Biochemist: What is the target, and where does the binder sit?

Structural biologist: The target is SinR, a helix-turn-helix transcriptional regulator. A helical minibinder of 67 residues lies against a largely hydrophobic patch formed by its helices and loops. Every structure and binding effect we discuss is computed, not measured.

Biochemist: The target sequence is: MKKPNSIKSLFGQRVRHLRQSSGMSQEVFADKCGIDRTYISGIERGIRNPTLEIINIIASGLQIELTDLFDFSTESKN

The starting binder is: SEESEEAREEVRERIKETGRALVRELKRQGKSKETIRKYLKNFLEIFGDELGADLDEILEEILREVQ

Co-folded model of the target and the binder:
Amino acid sequence: MKKPNSIKSLFGQRVRHLRQSSGMSQEVFADKCGIDRTYISGIERGIRNPTLEIINIIASGLQIELTDLFDFSTESKN
Amino acid sequence: SEESEEAREEVRERIKETGRALVRELKRQGKSKETIRKYLKNFLEIFGDELGADLDEILEEILREVQ
């Protein structure tokens, strides 16, 4: 059913966190990135493995440095 | 095939170059060596299929090269 926390899941959680922190819905964010909303949803859920190009597009759409995407601080940091 | 091998090497080189840029930016931001290693490893693990068994070697190589 569910796999252990995978790198895809951690990355997706980070993307979702940063998007939500920016106040954007998935739909608005997807439009800003020029990426289909379903694809963004798949990344956030850890179902899709992003390409290098997609990672750069995501950083640009979030208006962050690429480095901010890879802070996978323990997710229990409420 | 030779074409497939060349394509894989190109992808690996692009991943390495991005990793180097990542480390340079983290250093510019004043991050600790521990944080830099952690973020770089997170990045490289996304490409674990492309890097395979070489992931840990590539990690250390990049950290040495960028200092």

How do they meet?

Structural biologist: The binder's first helix rests on target L52, L66, T67 and F70. Its second reaches target I7, F11, T51, L52, I55 and F70 through F72.

Biochemist: Each candidate is compared with the parent sequence, the best design so far. How does predicted affinity change with L to I at binder position 22?

Structural biologist: Predicted affinity rises, and this becomes the parent sequence. In the first helix, isoleucine touches target L66, T67 and F70 just as leucine does, while binder I46 gains contact with target P50. Branching nearer the backbone may fit slightly differently, but the contacts give no clear cause.

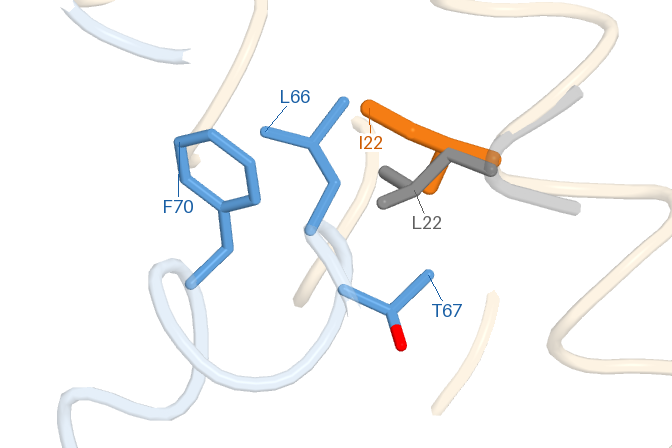
L to I at position 22, with the old side chain gray, the new one orange, and target L66, T67 and F70 blue. These views use one predicted model apiece and draw its polar contacts as dashes; the text counts only contacts that most of the models share.

Biochemist: Is binding lost with K to R at position 38 and I to L at position 46?

Structural biologist: No, predicted binding is gained, and both replacements enter the parent sequence. Both lie in the second helix, where neither residue at 38 holds a steady target contact. Leucine at 46 keeps target F11, P50 and F70, gives up I55 and reaches I7 and K8, while binder F43 picks up target I55. Leucine's shape plausibly suits this pocket, though the replacements are not separated here.

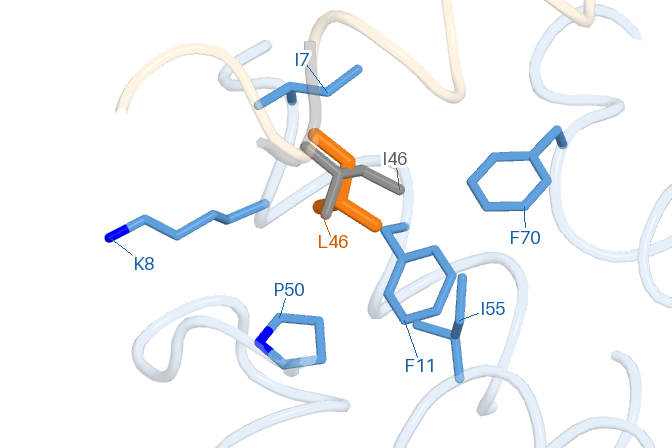
I to L at position 46, among target I7, K8, F11, P50, I55 and F70.

Biochemist: What is the net effect of E to S at position 45 with F to L at position 47?

Structural biologist: A net loss in predicted binding, so the parent sequence stays. These second-helix positions keep their partners, target I7 for 45 and target T51, L52 and I55 for 47. However, binder I22 loses target F70, and binder F43 loses target I55. The smaller side chains may fill the interface less well, and either could be responsible.

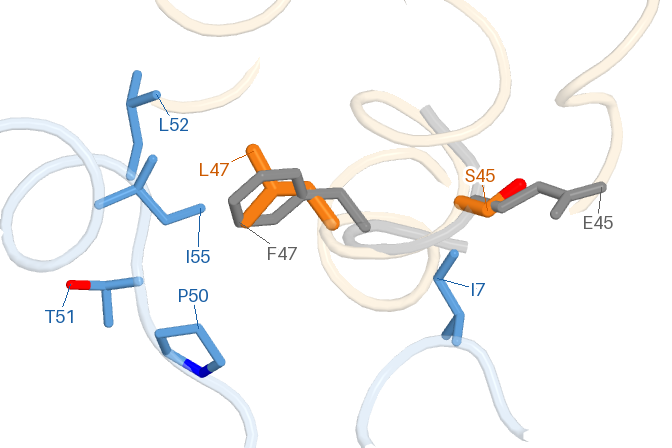
E to S at position 45 and F to L at position 47, beside target I7, T51, L52 and I55.

Biochemist: Should R to A at position 14 with L to F at position 46 be avoided?

Structural biologist: Yes, predicted binding drops. Position 14, in the first helix, only grazes target L52 either way. Phenylalanine at 46 trades target I7 for I55 and adds a backbone hydrogen bond with target K8, but binder I22 and Y39 both come off target F70. The bulkier ring may disturb neighbouring packing, although the alanine could also contribute.

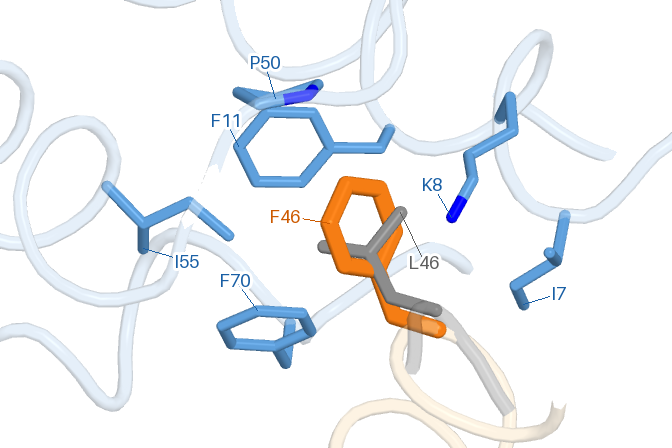
L to F at position 46, among target I7, K8, F11, P50, I55 and F70.

Biochemist: Describe the change in predicted affinity from Y to W at position 39 with N to V at position 42.

Structural biologist: Predicted affinity falls sharply. In the parent's second helix, Y39 hydrogen bonds to target D71, and N42 to the backbone of target F70. Tryptophan bonds to that backbone instead of D71 and leaves target T67. Valine touches target I7 and F72, but its side chain cannot hydrogen bond. Lost polar pairing, added bulk or both may explain the fall.

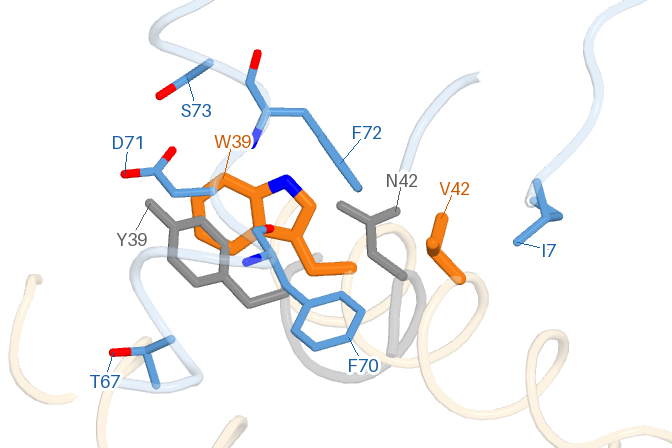
Y to W at position 39 and N to V at position 42, near target I7, T67, F70, D71 and F72.

Biochemist: Is binding lost with Y to H at position 39?

Structural biologist: Yes, predicted binding declines. Histidine still lies against target F70 and D71, but loses the contact with T67 and the hydrogen bond to D71. The shorter ring seems to give up tyrosine's reach without making a new bond in return.

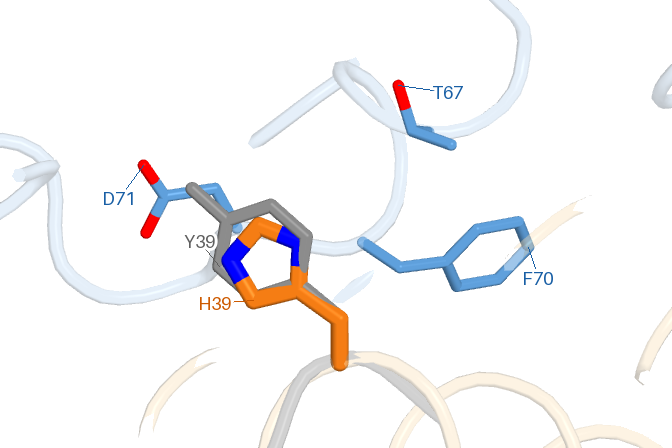
Y to H at position 39, beside target T67, F70 and D71.

Biochemist: What is the net effect of Y to F at position 39 with L to T at position 46?

Structural biologist: A large net loss in predicted binding. The binder cannot be placed reliably, so its new contacts are unknown. Phenylalanine lacks the hydroxyl that tyrosine offers target D71, and threonine is shorter and more polar than the leucine against target F11 and F70. Either could be costly.

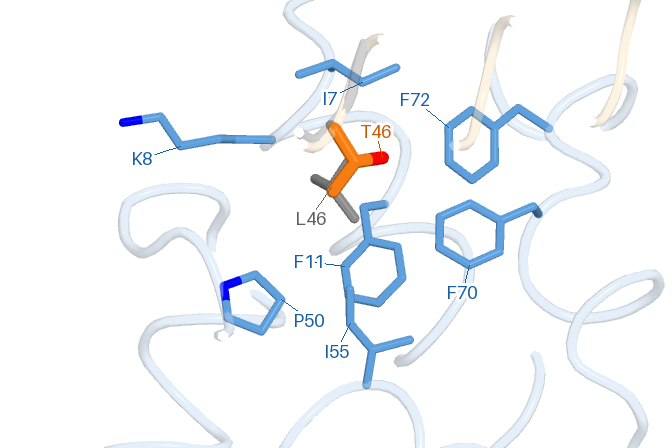
L to T at position 46, with target I7, K8, F11, P50, I55, F70 and F72.

Biochemist: Should E to L at position 45 be avoided?

Structural biologist: Not necessarily; it is predicted to be neutral, and the parent sequence stays. Leucine rests on target I7 as glutamate does, so glutamate's carbon stem may already supply enough packing. Binder R38 also gains a salt bridge to target D71, with no evident net benefit.

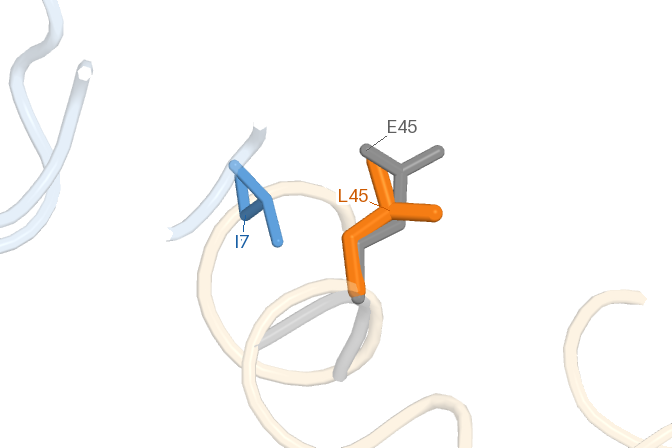
E to L at position 45, next to target I7.

Biochemist: How does predicted affinity respond to R to E at position 38 with F to N at position 43?

Structural biologist: It falls steeply, and the binder sits differently on the target. Binder F43, in the second helix, covers target L52, I55 and F70. Asparagine keeps only L52 and hydrogen bonds to the backbone of target P50. Position 38 still has no stable partner. Removing a central hydrophobic ring is the likelier cause, but the charge reversal cannot be excluded.

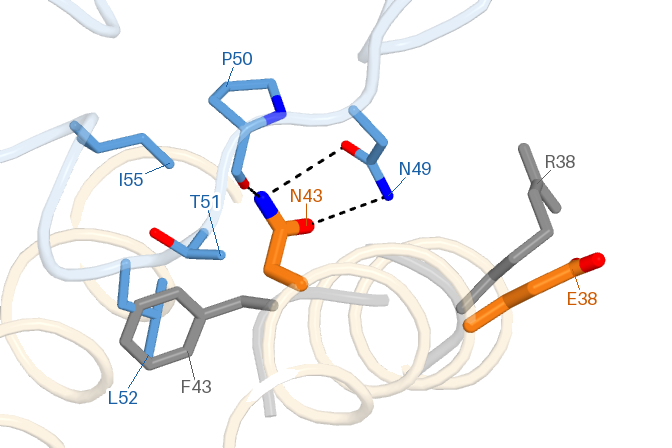
R to E at position 38 and F to N at position 43, with the old binder overlaid on the new pose near target P50, L52 and I55.

Biochemist: Is binding lost with L to R at position 26 and L to V at position 46?

Structural biologist: Yes, predicted binding declines greatly. Arginine, in the first helix, keeps leucine's contact with target T67, bonds to its backbone and forms a salt bridge with target D68. Valine keeps target F11 and F70 but no longer reaches I7, K8 or P50. The new polar bonds may fail to offset an underfilled pocket, or arginine may carry its own cost.

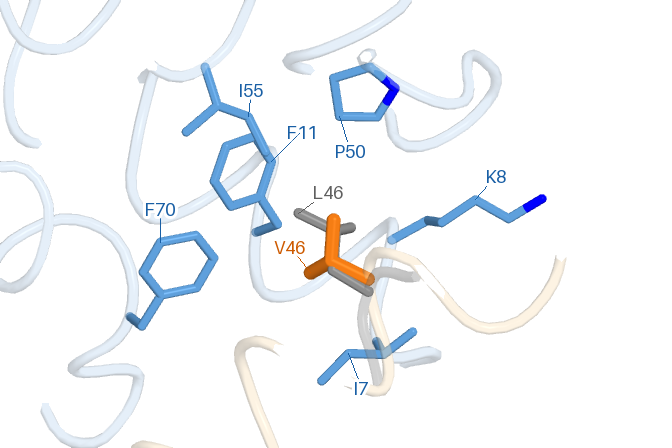
L to V at position 46, among target I7, K8, F11, P50, I55 and F70.

Biochemist: What is the net effect of I to V at position 22?

Structural biologist: Essentially none on predicted binding, so isoleucine stays. Valine, one carbon smaller, keeps target T67 but lets go of L66 and F70. Those contacts appear dispensable at this position. Both residues branch next to the backbone, which may matter more than reach.

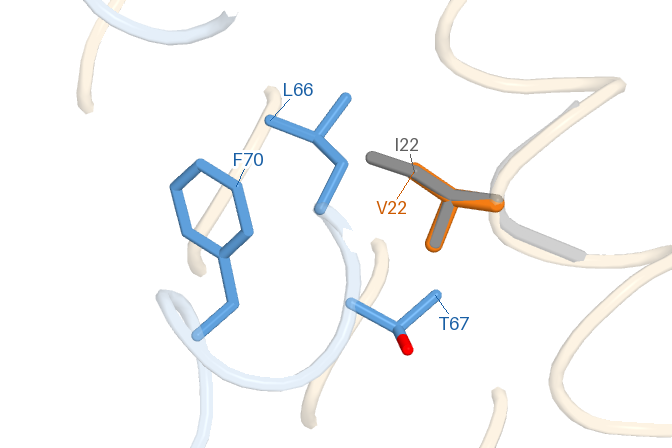
I to V at position 22, beside target L66, T67 and F70.

Biochemist: Should Y to N at position 39 be avoided?

Structural biologist: Not necessarily; predicted binding is about the same, though tyrosine stays in the parent sequence. Asparagine keeps target F70 and exchanges the hydrogen bond to target D71 for one to the backbone of target T67. Meanwhile, binder R38 forms a salt bridge with D71, and binder N42 bonds to the backbone of target F72. This rearranged network may compensate for the missing ring.

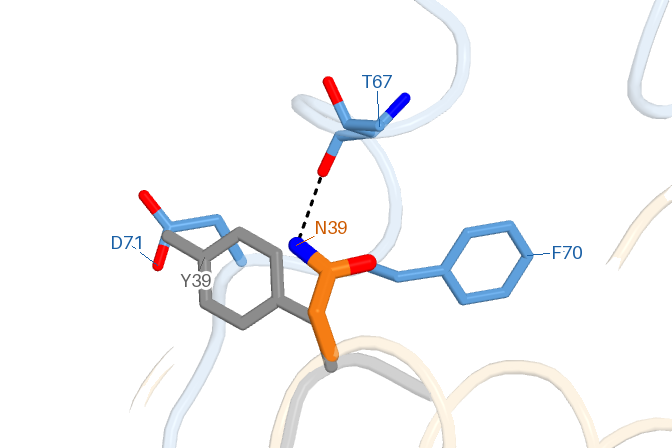
Y to N at position 39, beside target T67, F70 and D71.

Biochemist: Describe the change in predicted affinity from E to M at position 45.

Structural biologist: Predicted affinity holds steady, and the replacement is not kept. Methionine takes over glutamate's contact with target I7, while binder L46 loses its own. As with leucine at 45, a more hydrophobic side chain seems to add little.

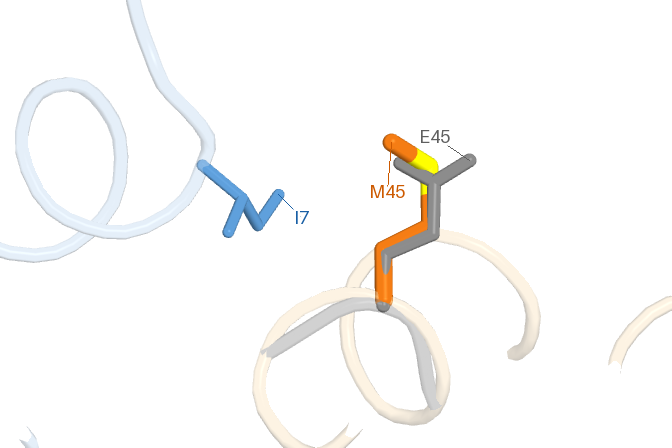
E to M at position 45, next to target I7.

Biochemist: Is binding lost with R to K at position 38 and D to E at position 56?

Structural biologist: No, predicted binding is preserved, and the parent sequence stands. Both replacements conserve charge, and neither 38 nor 56, in the third helix, steadily touches the target before or after. Since restoring lysine seems harmless, the earlier gain probably owes more to leucine at 46 than to arginine at 38.

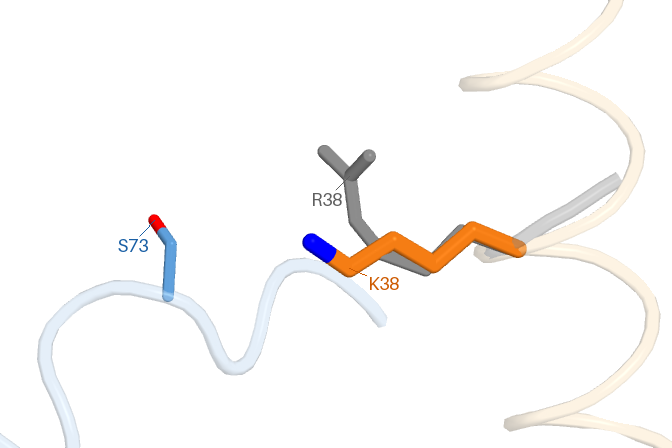
R to K at position 38, with target S73.

Biochemist: What is the net effect of Y to V at position 39 with N to V at position 42?

Structural biologist: A large net loss in predicted binding. Valine at 39 retains only target F70, and valine at 42 only target F72. The hydrogen bonds to target D71 and the F70 backbone disappear, and binder I22 loses target T67 and F70. This stretch of the target probably needs polar partners, though neither replacement is isolated.

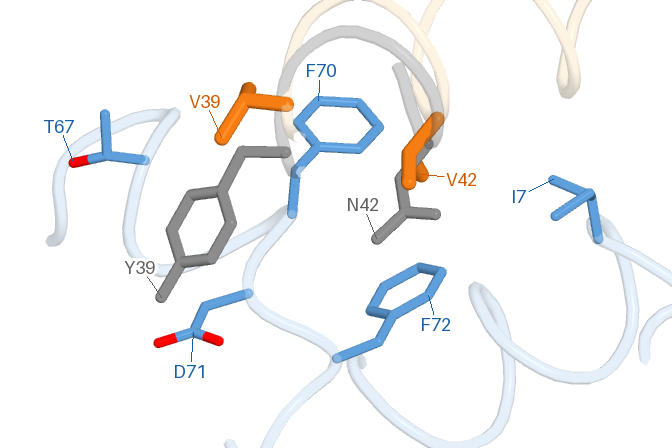
Y to V at position 39 and N to V at position 42, near target I7, T67, F70, D71 and F72.

Biochemist: Should L to W at position 46 be avoided?

Structural biologist: Yes, predicted binding drops severely. No trustworthy arrangement of the complex emerges, so there are no new contacts to read. Tryptophan is probably too large for the space leucine occupies among target I7, K8, F11, P50 and F70.

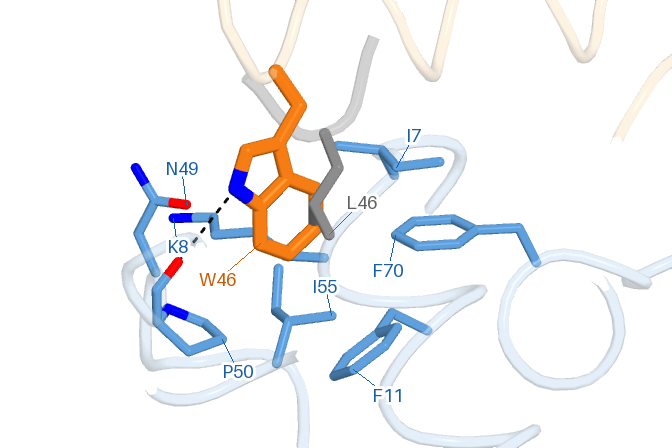
L to W at position 46, with target I7, K8, F11, N49, P50, I55 and F70.

Biochemist: How does predicted affinity change with Y to H at position 39 and F to L at position 47?

Structural biologist: It falls a long way. Histidine again lacks the hydrogen bond to target D71 and the contact with T67. Leucine keeps target T51, L52 and I55, but binder I22 loses target F70 and binder F43 loses target I55, as in the other candidate with leucine at 47. The predicted loss exceeds that of histidine alone, suggesting that the ring at 47 matters.

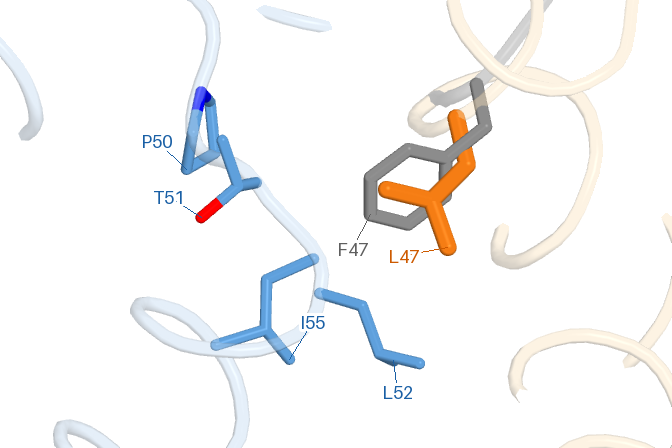
F to L at position 47, beside target P50, T51, L52 and I55.

Biochemist: Which design is best overall?

Structural biologist: The candidate carrying L to I at position 22, K to R at position 38 and I to L at position 46. It is predicted to bind far better than the starting design, with a confidently modelled interface.

Its sequence is: SEESEEAREEVRERIKETGRAIVRELKRQGKSKETIRRYLKNFLELFGDELGADLDEILEEILREVQ

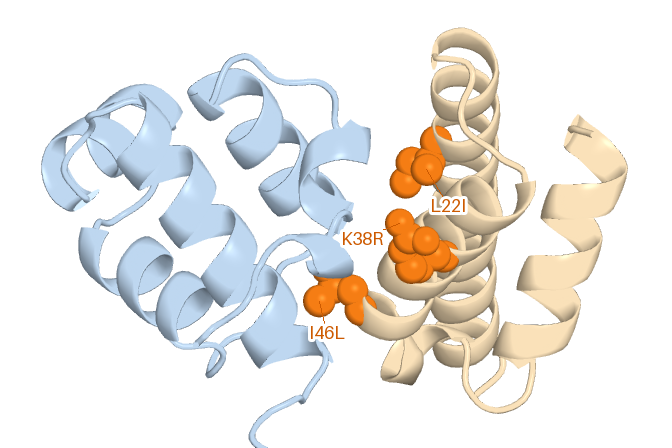
The final complex, with the target pale blue, the binder pale orange and the side chains that differ from the start as orange spheres.

Biochemist: What does this target want from a binder?

Structural biologist: The predictions favor a closely fitted hydrophobic face on the binder's second helix. That means leucine at 46 against target F11, P50 and F70, and phenylalanines at 43 and 47 over target L52 and I55. Beside this face they favor hydrogen bonding to the target stretch from T67 to F72, through tyrosine or asparagine at binder position 39 and asparagine at 42. In the first helix, isoleucine or valine suits position 22. Position 45 accepts glutamate, leucine or methionine, and 38 appears to accept lysine or arginine.

They disfavor tryptophan at 46 and histidine at 39. Phenylalanine, valine or threonine at 46, valine at 42, asparagine at 43, leucine at 47 and tryptophan, phenylalanine or valine at 39 also look risky, though that evidence comes from paired replacements. Overall, the predictions favor filling the hydrophobic patch without crowding it, while keeping hydrogen bonds along its edge.